The binder covers a patch of Leminorella elongation factor Tu made of strands and loops, where tyrosines, a histidine, a methionine and a pair of glycines lie among arginines and acidic residues.

Target sequence: MTPKALLVDILFYPSEPGRRSAAPNLSCGRYCPHLIVKGTKDYLGIRFVDGDVAPLGNWITASLETMYDRVDYRLLLSEGAEFYIAEGGNIVGEGRVVGIEMND

Starting minibinder, 94 residues: MSELEKKIATFAEMLENFLEQWEEDFPESLKGLSEKEIKEARKNAKEVLKIILSDMEAQAEKYRKEAEGMGALKPYLERIEKSIEELKKIIASL

Two binder helices meet this surface. On the first, Phe11, Met14 and Phe18 rest against the target's Tyr68, Met67 and His34, respectively. On the second, Val48, Ile51 and Ile52 gather around target Tyr43, while Asp55 and Lys62 form salt bridges to target Arg70 and Asp69. Below, residues belong to the binder unless labelled as the target's. All structures and effects here are computed predictions, untested by experiment.

## Candidate 1: positions 11, 25 and 29

Alanine in place of Phe11, with histidines in place of Asp25 and Ser29, scores below the parent sequence, meaning the best design so far. Phe11 lies against target Met67 and Tyr68, Asp25 pairs with target Arg20, and Ser29 grazes target Gly18 and Asn90. The candidate cannot be placed reliably on the target, so its contacts are unknown, but losing the aromatic ring is a plausible cost.

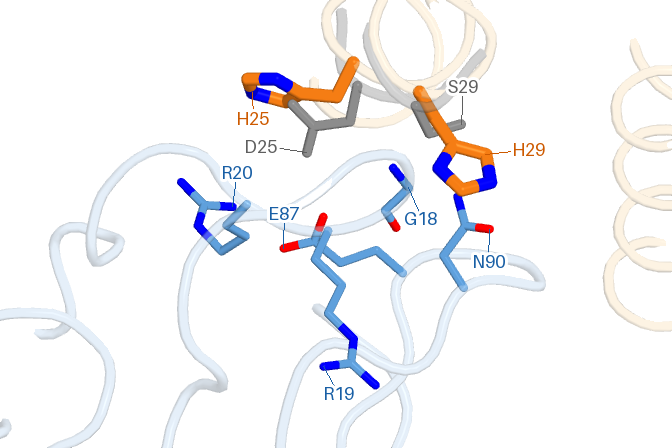
Histidines in place of Asp25 and Ser29, overlaid on the parent pose near target Arg20, Glu87 and Asn90, with old side chains gray, new ones orange and target residues blue. The close-ups each come from a single predicted structure, whose polar contacts are dashed; some don't hold up in repeat predictions, and the text doesn't count them.

## Candidate 2: positions 10, 15 and 52

Isoleucine in place of Thr10, glycine in place of Leu15 and valine in place of Ile52 are strongly disfavored by the calculation. Thr10 and Leu15 only brush the target, whereas Ile52 sits against its His34 and Tyr43. No dependable binding mode emerges. Glycine may destabilize the first helix, and the shorter valine may leave a gap.

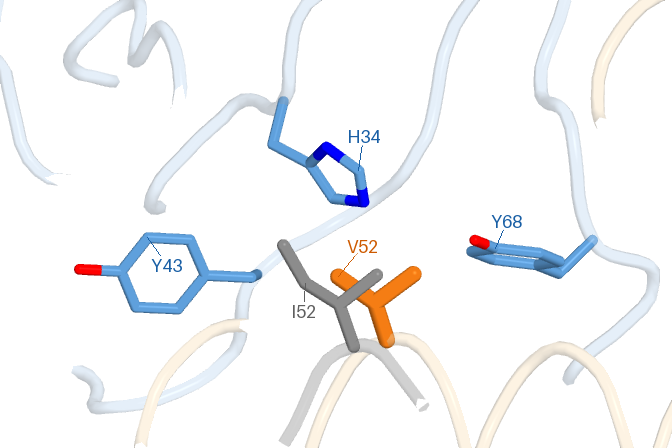
Valine in place of Ile52, beside target His34, Tyr43 and Tyr68.

## Candidate 3: positions 13, 18 and 55

Lysine in place of Glu13, aspartate in place of Phe18 and glutamate in place of Asp55 are expected to hurt badly. In the parent sequence, Glu13 and Asp55 pair with target Arg47 and Arg70, and Phe18 covers target His34. The new geometry is uncertain, but lysine could repel the arginine, and aspartate would be costly to bury where a hydrophobic ring sits.

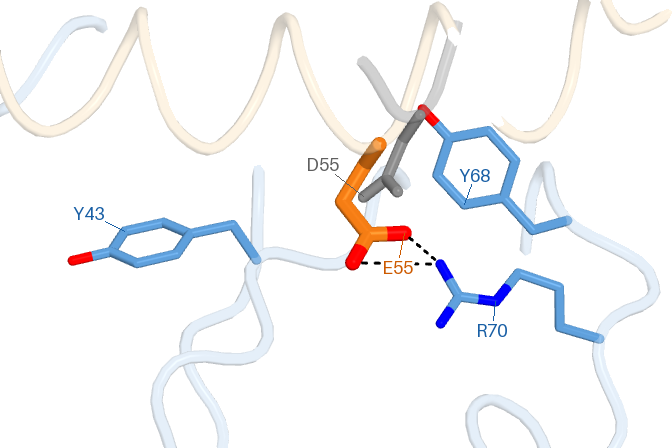
Glutamate in place of Asp55, with target Tyr43, Tyr68 and Arg70.

## Candidate 4: positions 11, 18 and 31

Valine in place of Phe11, alanine in place of Phe18 and isoleucine in place of Lys31 are predicted to be deleterious. Loop residue Lys31 has no steady partner, so suspicion falls on shrinking the two side chains that cover target Met67, Tyr68 and His34. There is no trustworthy model of the complex to confirm this.

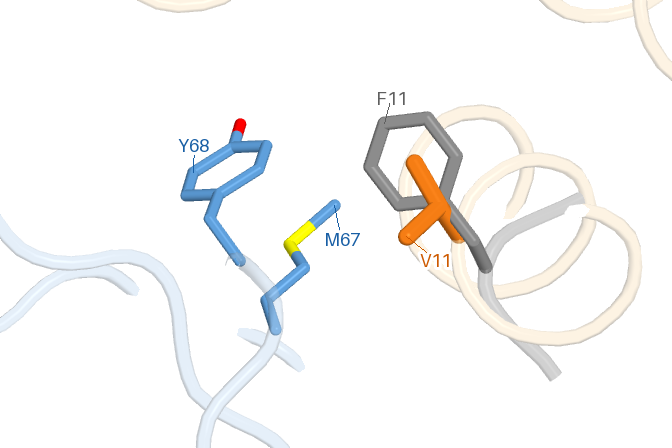
Valine in place of Phe11, next to target Met67 and Tyr68.

## Candidate 5: positions 11, 29 and 51

With methionine in place of Phe11, aspartate in place of Ser29 and leucine in place of Ile51, the design scores far below the parent sequence. Positions 11 and 51 stay hydrophobic but may fit less well against target Tyr68 and Tyr43, while aspartate adds charge at the rim. The binder's placement is unresolved, and the old contacts do not explain so large a drop.

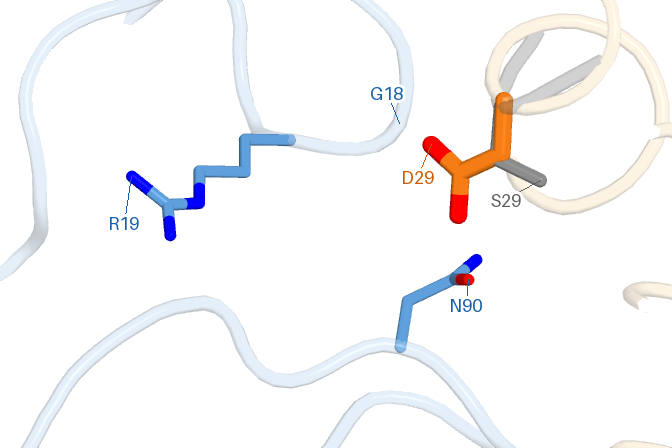
Aspartate in place of Ser29, overlaid on the parent pose near target Gly18, Arg19 and Asn90.

## Candidate 6: positions 15 and 48

The calculation disfavors phenylalanine in place of Leu15 together with asparagine in place of Val48. Val48 nestles against target Tyr43, Gly88 and Gly89, where a polar amide might lack hydrogen-bond partners. Leu15 hardly reaches target Met67, and a ring there could crowd the binder's own core. Neither idea can be checked without a reliable docked structure.

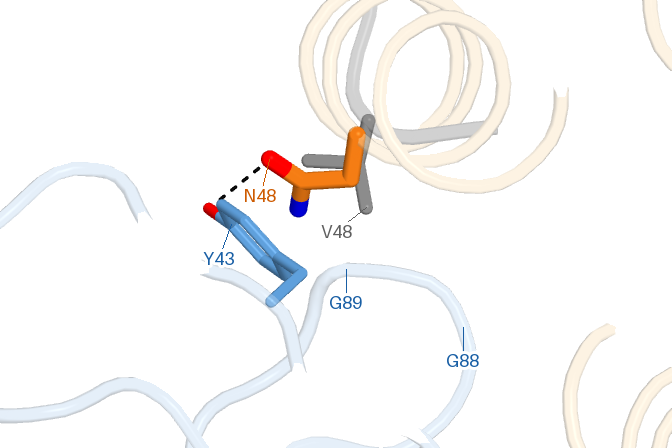
Asparagine in place of Val48, by target Tyr43, Gly88 and Gly89.

## Candidate 7: positions 11, 13 and 56

Methionine in place of Phe11, aspartate in place of Glu13 and glutamine in place of Met56 are predicted to be neutral. The binder, however, sits differently. Position 11 moves from target Met67 and Tyr68 to target Gly88, and position 13 trades its salt bridge with target Arg47 for a glancing contact with target Tyr43. Position 56 leaves target Tyr68 and skims target His34 and Gly88. A similar outcome can thus conceal a different interface. The starting design remains the parent sequence.

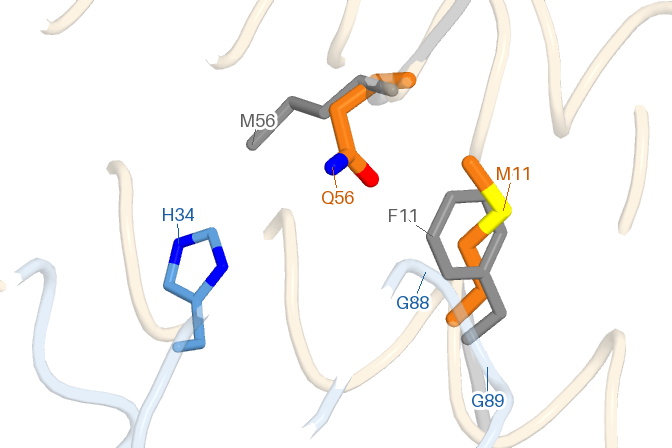
Methionine in place of Phe11 and glutamine in place of Met56 near target His34, Gly88 and Gly89, with the old binder overlaid on the new pose.

## Candidate 8: positions 14, 17 and 31

Tyrosine in place of Met14, isoleucine in place of Asn17 and glycine in place of Lys31 score above the parent sequence. Met14 lies along target Arg47, Glu65 and Met67; the tyrosine contacts target Cys32, Met67 and Tyr68, hydrogen bonding to the last. Position 17 gives up a backbone hydrogen bond to target Gly29, but now touches target Cys32 as well as Arg30. Gly31 just reaches target Pro17, and Phe11 loses contact with target Met67.

Better packing around the cysteine may account for the gain, though no change is tested alone. All three are carried forward.

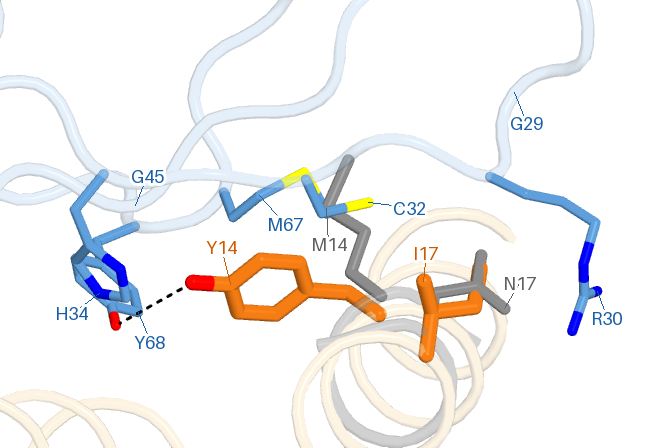
Tyrosine in place of Met14 and isoleucine in place of Asn17, among target Arg30, Cys32, Met67 and Tyr68.

## Candidate 9: positions 52, 59 and 62

Threonine in place of Ile52, tryptophan in place of Gln59 and arginine in place of Lys62 are predicted to be highly deleterious. Gln59 hydrogen bonds to the backbone of target Asp69, whose side chain pairs with Lys62. A bulky indole could disrupt that arrangement, and threonine offers less hydrophobic surface to target His34 and Tyr43. The model finds no convincing placement.

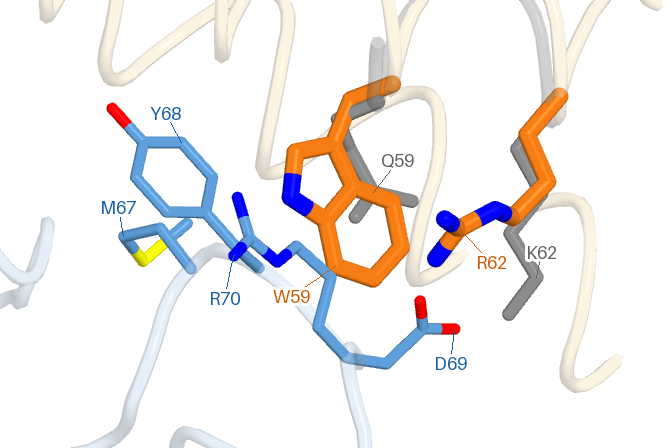
Tryptophan in place of Gln59 and arginine in place of Lys62, overlaid on the parent pose near target Tyr68 and Asp69.

## Candidate 10: positions 20, 48 and 63

Combining threonine in place of Glu20, tyrosine in place of Val48 and lysine in place of Tyr63 is expected to hurt greatly. Threonine cannot keep Glu20's salt bridge to target Arg30, and tyrosine may be too large for valine's spot against target Tyr43 and Gly89. Tyr63 has only marginal contact with target Asp69. The new contacts cannot be assigned.

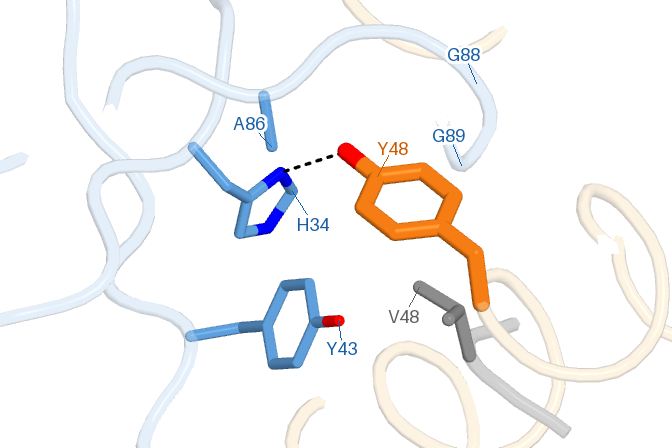
Tyrosine in place of Val48, with target His34, Tyr43, Gly88 and Gly89.

## Candidate 11: positions 20 and 63

Arginine in place of Glu20 plus phenylalanine in place of Tyr63 scores far below the parent sequence. Position 63 loses only a hydroxyl, whereas position 20 turns from a salt-bridge partner of target Arg30 into a like charge. Repulsion seems the likelier cause, although the complex is too uncertain to show it.

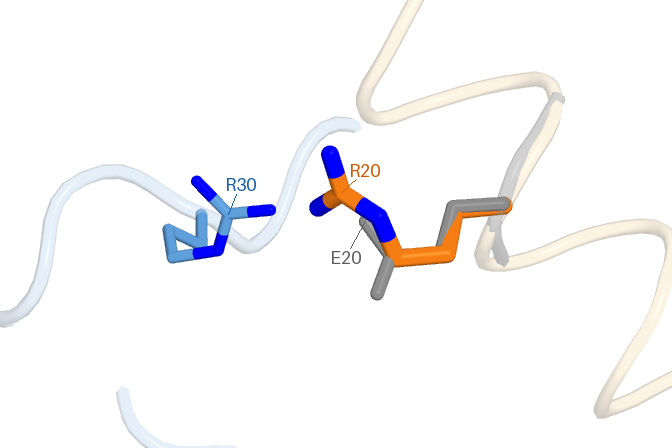
Arginine in place of Glu20, overlaid on the parent pose beside target Arg30.

## Candidate 12: positions 3, 17 and 52

Aspartate in place of Glu3, threonine in place of Ile17 and histidine in place of Ile52 score about level with the parent sequence. Position 3 has no steady contact either way. Threonine, branched like isoleucine, preserves the contacts with target Arg30 and Cys32. His52 leaves target Tyr43 but hydrogen bonds to target His34 and Tyr68, perhaps only repaying the cost of burying a polar ring. These changes are not kept.

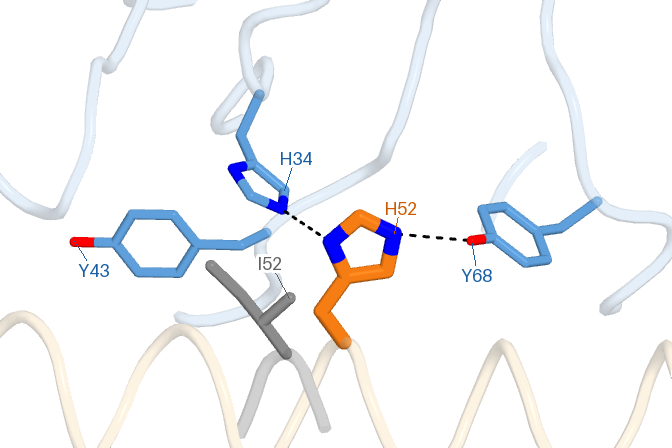
Histidine in place of Ile52, amid target His34, Tyr43 and Tyr68.

## Candidate 13: positions 11, 18 and 55

Leucine in place of Phe11, tyrosine in place of Phe18 and leucine in place of Asp55 are heavily disfavored by the calculation. Phe11 and Asp55 both lean on target Tyr68, and leucine cannot reproduce the aspartate's salt bridge to target Arg70. The added hydroxyl might also crowd target His34, but no clear binding geometry is available to tell.

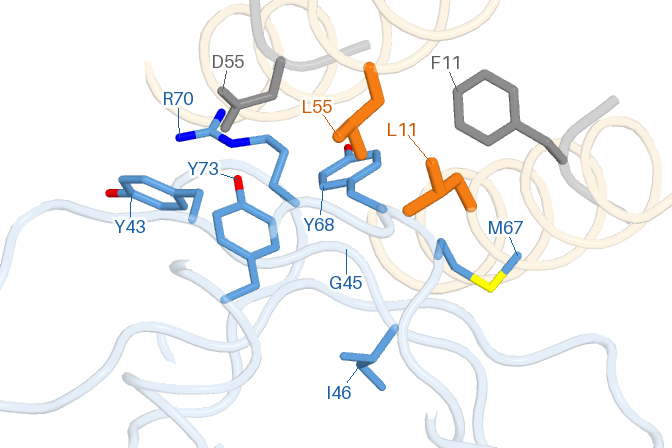
Leucines in place of Asp55 and Phe11, overlaid on the parent pose near target Met67, Tyr68 and Arg70.

## Candidate 14: positions 14 and 17

Methionine in place of Tyr14 and glutamine in place of Ile17 are predicted to be strongly deleterious. Both outgoing residues contact target Cys32, and the tyrosine also hydrogen bonds to target Tyr68. Without them the binder has no well-defined position. This supports the pair's importance in candidate 8 without separating their contributions.

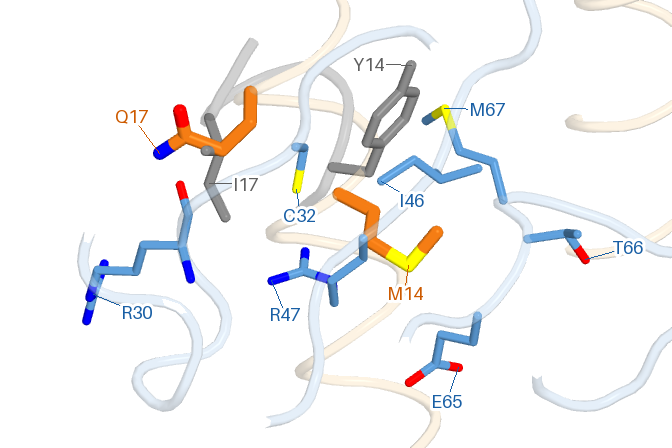
Methionine in place of Tyr14 and glutamine in place of Ile17, near target Arg30, Cys32, Arg47 and Met67.

## Candidate 15: positions 3, 18 and 31

Arginine in place of Glu3, leucine in place of Phe18 and lysine in place of Gly31 are expected to help. Leucine keeps the contact with target His34, so a ring appears unnecessary there. Neither Arg3 nor the restored Lys31 steadily touches the target, while Val48 and Met56 lose contacts with target Gly89 and Tyr68, respectively. The contacts do not explain the gain. All three changes enter the parent sequence.

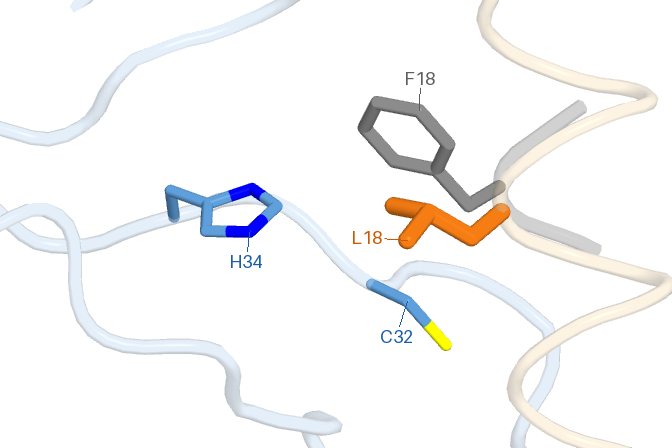
Leucine in place of Phe18, beside target Cys32 and His34.

## Candidate 16: positions 21 and 25

With asparagines in place of Gln21 and Asp25, the design scores far above the parent sequence. Gln21 hydrogen bonds to the backbone of target Cys32; the shorter asparagine also engages that of target Arg30. Asp25, which in this parent lacks its original salt bridge, sits near the like charge of target Glu87, whereas Asn25 hydrogen bonds to that glutamate. Elsewhere, Lys7 and Glu13 gain salt bridges to target Asp69 and Arg47, and Leu33 settles against target Pro17.

Relieved repulsion and a closer backbone fit may both contribute. Both changes are kept.

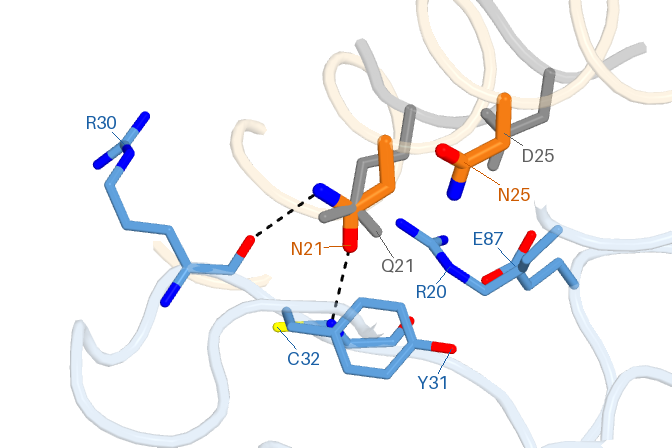
Asparagines in place of Gln21 and Asp25, with target Arg30, Cys32 and Glu87.

## What the predictions favor

Candidate 16 is the best design overall, scoring far above the start with a confidently modelled interface.

Final sequence: MSRLEKKIATFAEYLEILLENWEENFPESLKGLSEKEIKEARKNAKEVLKIILSDMEAQAEKYRKEAEGMGALKPYLERIEKSIEELKKIIASL

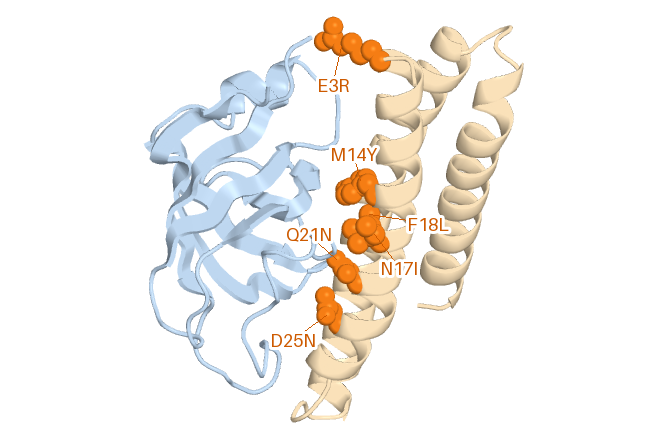
The final complex, with the target pale blue, the binder pale orange and side chains that differ from the start as orange spheres.

On the first helix, the predictions favor aromatic Phe11 and Tyr14 against target Tyr68, a branched residue at 17 against target Arg30 and Cys32, and a hydrophobic one such as leucine at 18 against target His34. Small neutral amides suit 21 and 25, facing the target's backbone and its Glu87. On the second helix, compact hydrophobic residues at 48, 51 and 52 cover target Tyr43 and His34, while Gln59 hydrogen bonds to target Asp69.

Complementary charges surround these contacts: Glu13, Glu20 and Asp55 for target Arg47, Arg30 and Arg70, and Lys7 and Lys62 for target Asp69. Because the changes come in groups, the cautions are inferences: avoid removing or reversing those charges, placing an acid beside target Glu87, stripping hydrophobic bulk from 11 or 18, or making 48 polar or large.